# Tuning a minibinder against a probable nicotinate-nucleotide adenylyltransferase

The target is a probable nicotinate-nucleotide adenylyltransferase.

Target sequence: MCAAEARPARVAMLGGTFDPVHMGHLRSAVELREALELDRVHMVPARVPPHRATPGVSAERRAALLALGIGDTPGLAVDDREIARDGPSYSADTLASLREELGPQARLVMALGHDAYLNLAEWHEPQRLFDLAHIVVIDRPDHDRPLAPALQELVAGREVSDVETLMQAPAGSLLALRLPTRMAISATSIRERLRRGDSIRYLVPEAVERDLLARGLYA

Starting binder: SEDERRDALIRDWFRLPKAMEQGDRAEARALLASQLEQIRPLDQEDDVVQYIRDYLERARAALS

Backbone model:
Amino acid sequence: MCAAEARPARVAMLGGTFDPVHMGHLRSAVELREALELDRVHMVPARVPPHRATPGVSAERRAALLALGIGDTPGLAVDDREIARDGPSYSADTLASLREELGPQARLVMALGHDAYLNLAEWHEPQRLFDLAHIVVIDRPDHDRPLAPALQELVAGREVSDVETLMQAPAGSLLALRLPTRMAISATSIRERLRRGDSIRYLVPEAVERDLLARGLYA
Amino acid sequence: SEDERRDALIRDWFRLPKAMEQGDRAEARALLASQLEQIRPLDQEDDVVQYIRDYLERARAALS
């Protein structure tokens, strides 16, 4: 009898620089997991070019701060594959390595914000992204202007209206998703506060705050 | 330097949860033994070091 029939795994990738991680990132990851009924959210820190890197804040430290911020939160994990890799970090390559690990039946999602979505057709191998994963656009405005022609072509016929439909296939669809909580928190604002000596309490988890202050990061 | 040793541990540490998840117990045990040695001279009051140390102890229990 199939009463315990296993469903395919549901996994999302949530990329970012996490420079540093903050409550906006973490809350969004939790709500993404809930809304899509995911088994796991892989929070994937990007490697930045050396000239953009903050002195004294390595990619490894950003990943460790992310791990501190996640703590024991169920279903969230740091995935260091982009920072472990030499050379440019293309999302298509990250998704390909995830797809290889998960197998052809897993539902793999790449989540991204509206601004990133508007530029999706300019990413490396944009058609391949849909071969490997679904795209979920977080907090897309209710009314949109016409998309750039290349983006229109890329996403034509891919949009679905609900999570159930999205999860019927392992990849290839686009879903707009509105998360319940919106936090006006940015890493830029946190870095500015640290430079000025202003409090960052409640903008980041306590363990992250302690490490940033104890080590003088971003000051 | 302390920072270089800490970064090397962090980089190596991410391999251990992967090995545990994949069920590669031989690799997990080798990583655990190595990382327990790497962490010993680091500042044990550092929150990142504490987090990694706590993970290593849980992994040791799971692999025993």

Every structure and binding outcome here comes from a computational prediction, and none has been measured in the lab.

## 1. Asp47→Val

Asp47, on the binder's third helix, rests against target Leu68 and Arg210 and forms a salt bridge with the latter. With valine there, predicted association is strongly favored over the starting design, and this mutant becomes the running best.

Val47 meets target Asp211, and binder Val48 gains contact with target Leu65. Removing a negative charge near Asp211 while adding nonpolar surface probably outweighs the lost bridge.

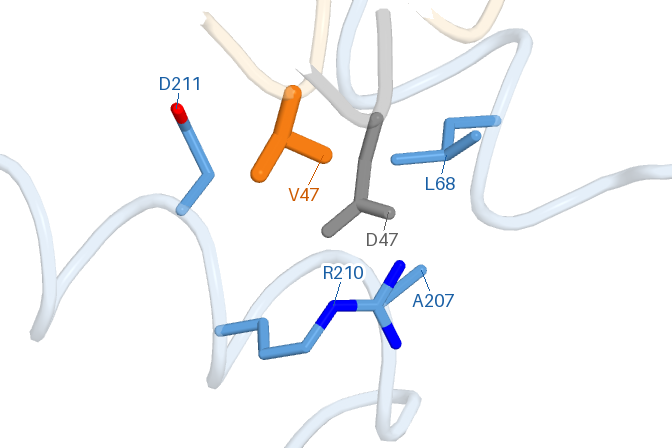
Asp47→Val, with the old side chain gray, the new one orange, and target Leu68, Ala207, Arg210 and Asp211 blue. The close-ups each come from a single predicted structure, whose polar contacts are dashed; some don't hold up in repeat predictions, and the text doesn't count them.

## 2. Asp7→Lys and Asp46→Tyr

Asp7, on the binder's first helix, hydrogen-bonds to target Ser58 and lies against Glu60. The binder's loop residue Asp46 pairs with target Arg61 and Arg215. This mutant is predicted to bind far worse than the running best.

No reliable bound arrangement emerges. Losing either aspartate's polar contacts could be responsible.

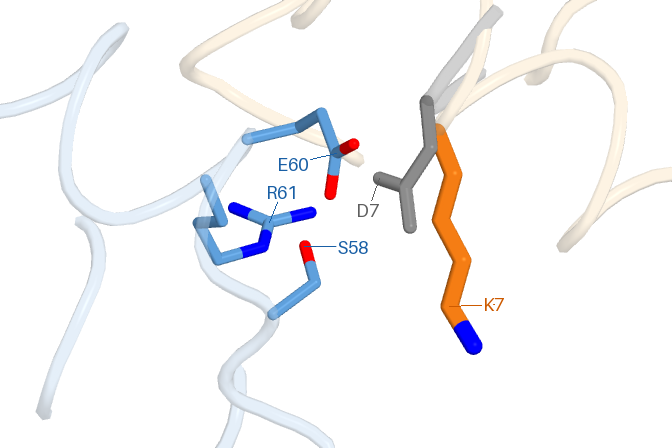
Asp7→Lys, overlaid on the earlier pose beside target Ser58, Glu60 and Arg61.

## 3. Lys18→Arg and Asp46→Ala

Binder Lys18, on the first helix, forms a salt bridge with target Asp80, while binder Asp46 engages target Arg61 and Arg215. The computed verdict is strongly unfavorable, so both originals stay.

Again the binder cannot be placed with confidence. Suspicion falls on Asp46, replaced in this mutant and the last, but neither isolates it.

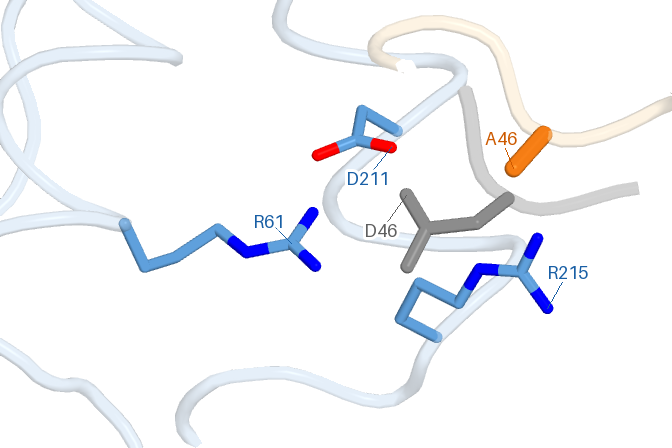
Asp46→Ala, with target Arg61, Asp211 and Arg215.

## 4. Arg11→Tyr

Arg11, on the binder's first helix, lies along target Glu60 and pairs with its charge. One would expect the tyrosine mutant to bind much more weakly than the running best.

Its position on the target is uncertain. A neutral ring cannot replace the salt bridge, which likely explains the loss.

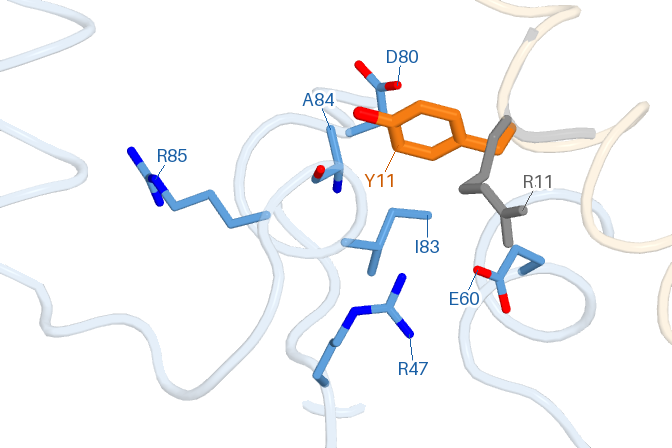
Arg11→Tyr, overlaid on the earlier pose near target Arg47, Glu60, Asp80 and Ile83.

## 5. Trp13→Tyr

Binder Trp13, also on the first helix, covers target Ala67. The tyrosine form performs far worse than the running best in the prediction.

Tyr13 makes no lasting contact. Elsewhere, binder Phe14 and Val47 gain contacts while Lys18 and Val48 lose some. The smaller ring seems unable to reach the nonpolar patch that tryptophan covers.

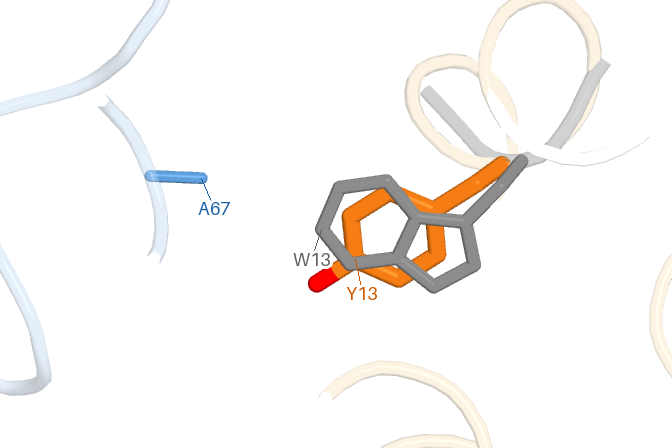
Trp13→Tyr, with target Ala67.

## 6. Glu21→Trp

Further along the first helix, binder Glu21 forms a salt bridge with target Arg40. With tryptophan in its place, modelled binding drops sharply, and the running best stands.

Trp21 lies against target Arg40, His42 and Ala77, while binder Lys18 switches from target Asp80 to Glu101. Accommodating the bulky ring may shift the whole binder, so new contacts need not mean a better fit.

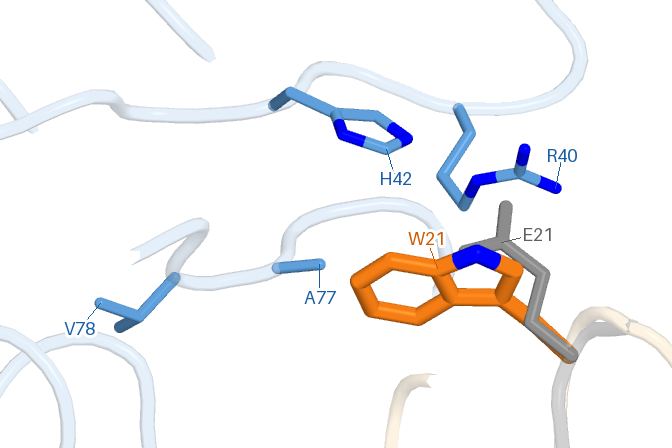
Glu21→Trp, with the old binder overlaid on the new pose beside target Arg40, His42, Ala77 and Val78.

## 7. Val47→Tyr

Binder Val47 sits against target Asp211. For the tyrosine mutant, predicted association is heavily disfavored relative to the running best.

There is no dependable pose to inspect, but a long aromatic side chain may be too large for this spot.

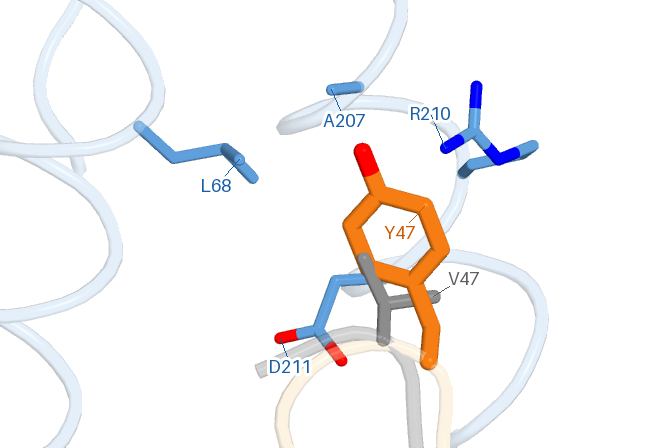
Val47→Tyr, overlaid on the earlier pose among target Leu68, Ala207, Arg210 and Asp211.

## 8. Tyr51→Gly

Tyr51, on the binder's third helix, contacts target Ala67 and Leu68. The glycine mutant is predicted to bind better and becomes the running best.

Gly51 only grazes target Leu68, but binder Trp13 now reaches target Ala64, and binder Val47 adds target Ala207 and Arg210. Removing the ring plausibly lets its neighbors settle closer.

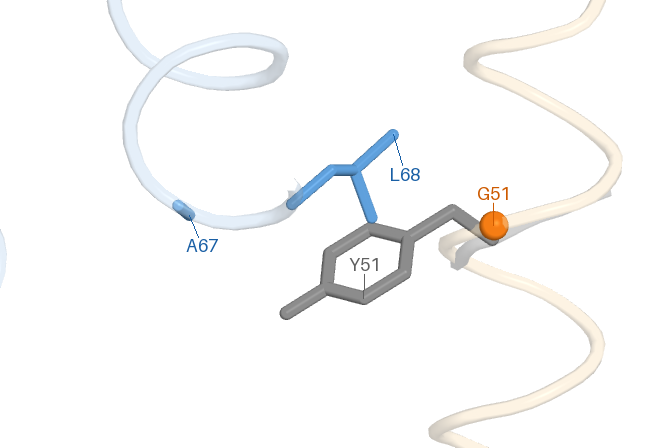
Tyr51→Gly, with target Ala67 and Leu68.

## 9. Phe14→Tyr

Phe14, on the binder's first helix, nestles among target Ala63, Val78 and Asp80. The predicted verdict on tyrosine is strongly unfavorable, so phenylalanine stays.

The mutant finds no well-defined placement. Its only addition is a hydroxyl, which may crowd the site or be buried without a suitable hydrogen-bond partner.

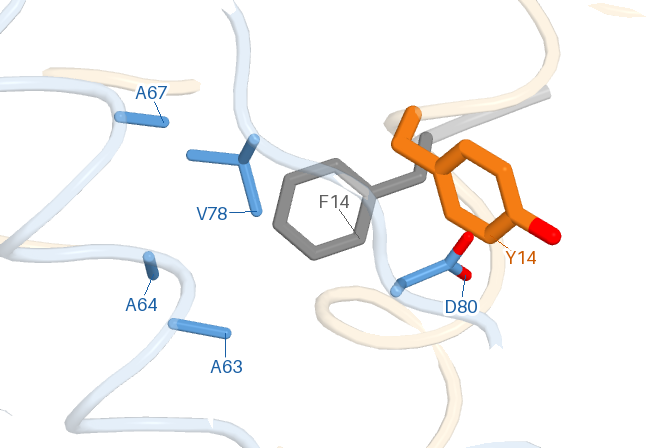
Phe14→Tyr, overlaid on the earlier pose among target Ala63, Ala64, Ala67, Val78 and Asp80.

## 10. Asp7→Pro and Ile10→Pro

Binder Asp7 contacts target Ser58 and Glu60, and binder Ile10, a helical turn away, rests on target Glu60 and Ala64. This mutant is expected to bind far more weakly than the running best.

No trustworthy pose results. Proline lacks the backbone hydrogen that helical bonding requires, so the pair probably distorts the first helix as well as removing its contacts.

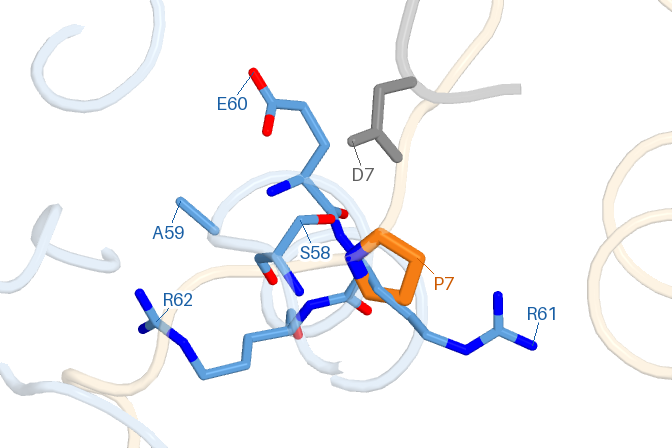
Asp7→Pro, overlaid on the earlier pose beside target Ser58 through Arg62.

## 11. Asp3→Glu

Asp3, near the start of the binder's first helix, has no stable target partner in the running best. The glutamate form performs about equally in the prediction and is not kept.

Glu3 merely brushes target Arg215, apparently too lightly to matter.

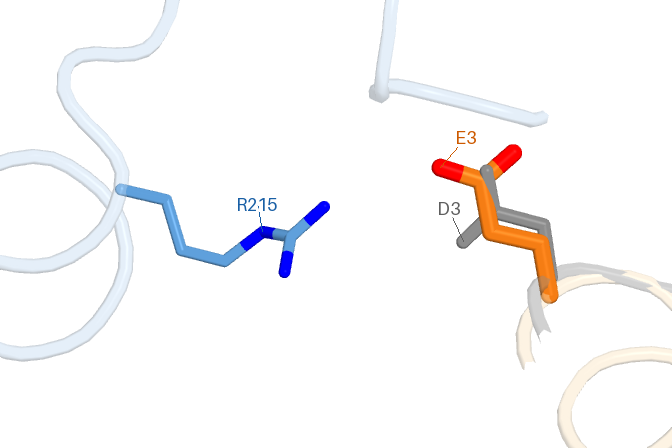
Asp3→Glu, with target Arg215.

## 12. Arg6→Gln and Pro17→Arg

Binder Arg6 sits near two like charges, target Arg61 and Arg215. Binder Pro17, also in the first helix, makes no persistent contact. Modelled binding rises, and both substitutions join the running best.

Gln6 hydrogen-bonds to target Arg61, while Arg17 just skims target Ala67. Binder Asp3 takes over from Asp46 in pairing with target Arg215, binder Phe14 adds target Ala64, and binder Lys18 loses its salt bridge. Less repulsion, a more regular helix or both could explain the gain.

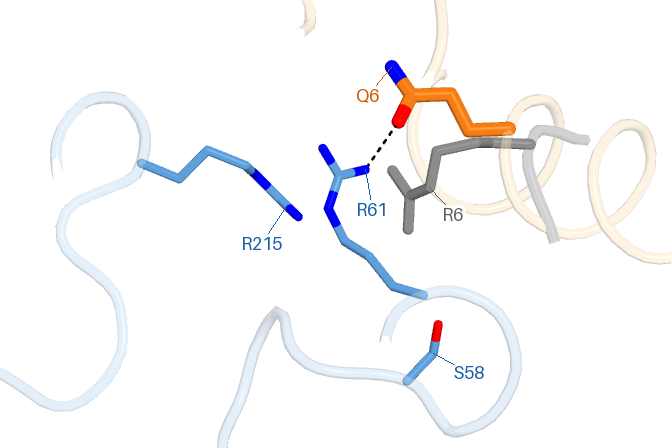
Arg6→Gln, with target Ser58, Arg61 and Arg215.

## 13. Asp3→Glu

Binder Asp3 now has a salt bridge to target Arg215, giving this substitution a different setting. Predicted association is on par with the running best, which keeps its aspartate.

Glu3 makes the same bridge, suggesting that either length of acid will serve.

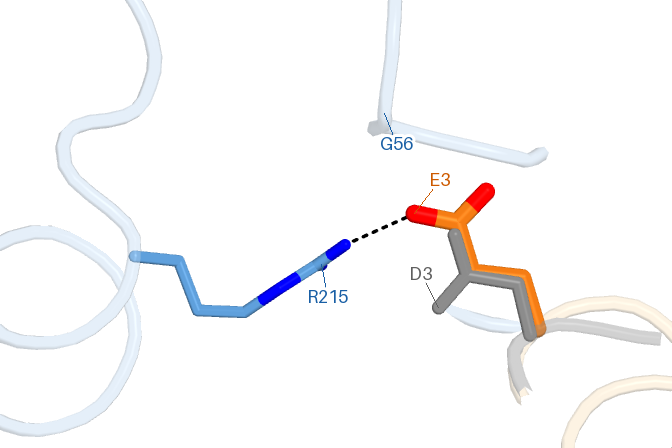
Asp3→Glu, with target Gly56 and Arg215.

## 14. Asp3→Glu and Gln38→Arg

Binder Asp3 pairs with target Arg215, whereas Gln38, on the binder's second helix, has no regular partner on the target. The mutant is predicted to bind about the same and is set aside.

Neither new residue holds a target contact, which suggests that the bridge from position 3 contributes little.

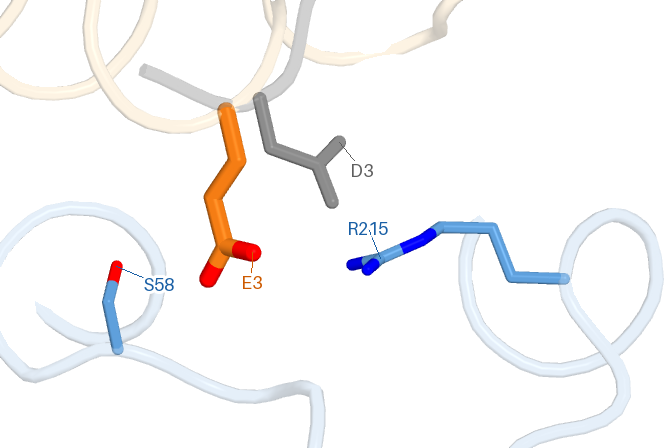
Asp3→Glu, with target Ser58 and Arg215.

## 15. Glu21→Ala

Binder Glu21 still pairs with target Arg40. The computed verdict on alanine is neutral, and the running best is unchanged.

Ala21 does not engage the target, so this bridge looks dispensable. Tryptophan's earlier penalty therefore probably reflects its bulk more than the missing charge.

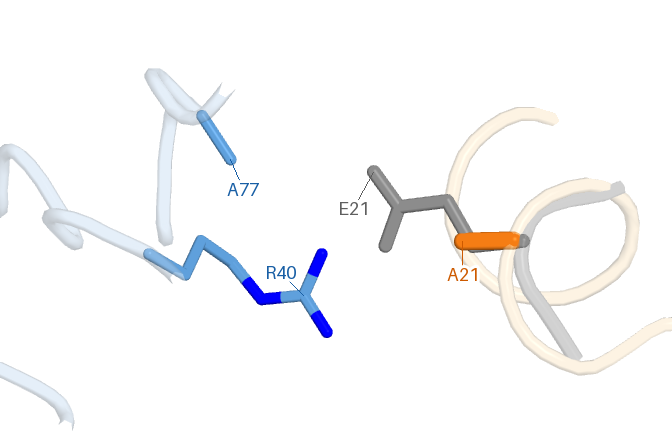
Glu21→Ala, with target Arg40 and Ala77.

## 16. Val47→Ile

Binder Val47 touches target Ala207, Arg210 and Asp211. One would expect the isoleucine mutant to bind about as tightly as the running best, so valine stays.

Ile47 keeps the same partners, and binder Asp46 regains its bridge to target Arg215 without evident benefit. Compact, branched nonpolar residues seem to suit this site better than aspartate or tyrosine.

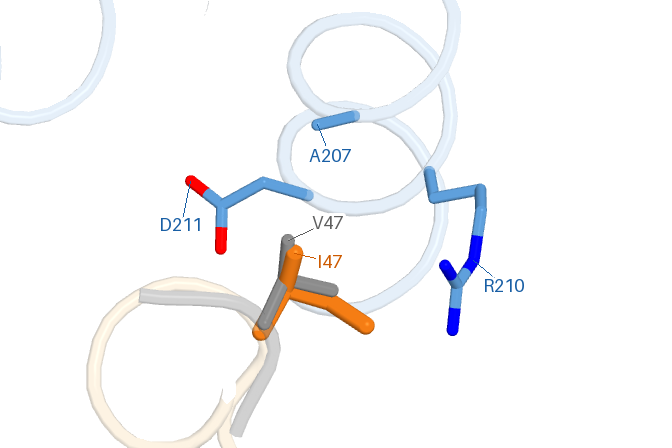
Val47→Ile, with target Ala207, Arg210 and Asp211.

## 17. Phe14→Leu

Binder Phe14 now spans target Ala63, Ala64, Ala67, Val78 and Asp80. In the prediction, the leucine form performs on a par with the running best and is not adopted.

Leu14 retains only target Val78 and Asp80, and binder Glu21 loses its bridge. Binder Trp13 and Arg17 may compensate by settling onto target Leu68 and Ala67, respectively.

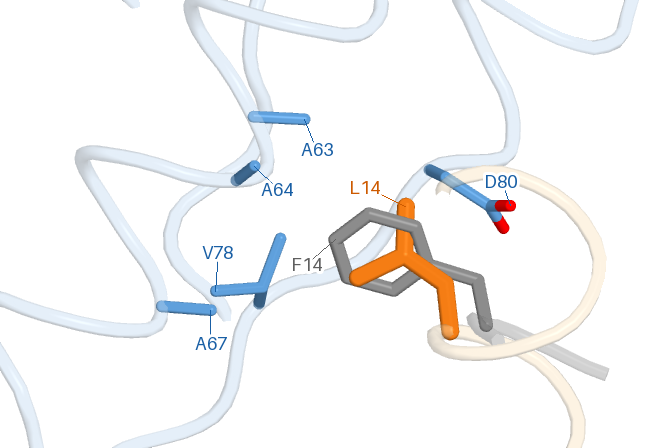
Phe14→Leu, with target Ala63, Ala64, Ala67, Val78 and Asp80.

## What this target wants from a binder

The best design overall is mutant 12, carrying Arg6→Gln, Pro17→Arg, Asp47→Val and Tyr51→Gly. It is predicted to bind far better than the start, with a confidently modelled interface.

Final binder: SEDERQDALIRDWFRLRKAMEQGDRAEARALLASQLEQIRPLDQEDVVVQGIRDYLERARAALS

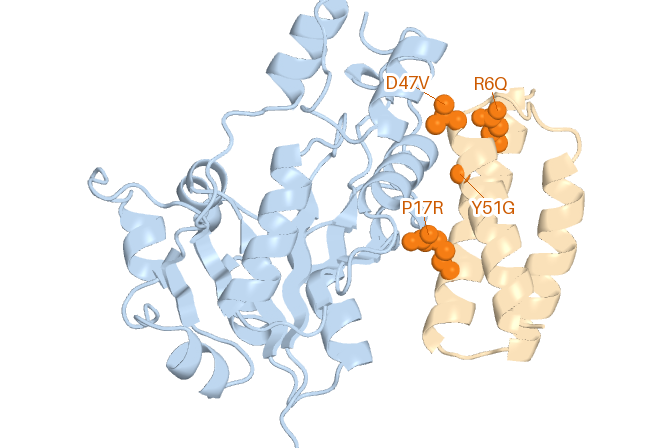
The final complex, with the target pale blue, the binder pale orange and side chains that differ from the start as orange spheres.

The predictions favor a nonpolar core, with binder Ile10, Trp13, Phe14 and Val48 covering the target helix around Ala64. Position 13 prefers tryptophan to tyrosine, and position 14 accepts phenylalanine or leucine but not tyrosine. On the binder's third helix, valine or isoleucine suits position 47, and glycine beats tyrosine at 51.

Around that core, the predictions favor keeping binder Arg11 against target Glu60. Binder Asp7, Asp46, Gln6 and Arg17 also look worth keeping, though that evidence comes only from paired substitutions. The salt bridges from binder positions 3 and 21 appear optional.

The predictions argue against bulky aromatics at binder positions 21 and 47 and against aspartate at 47. More tentatively, they discourage prolines in the first helix and positive charge facing target Arg61 and Arg215.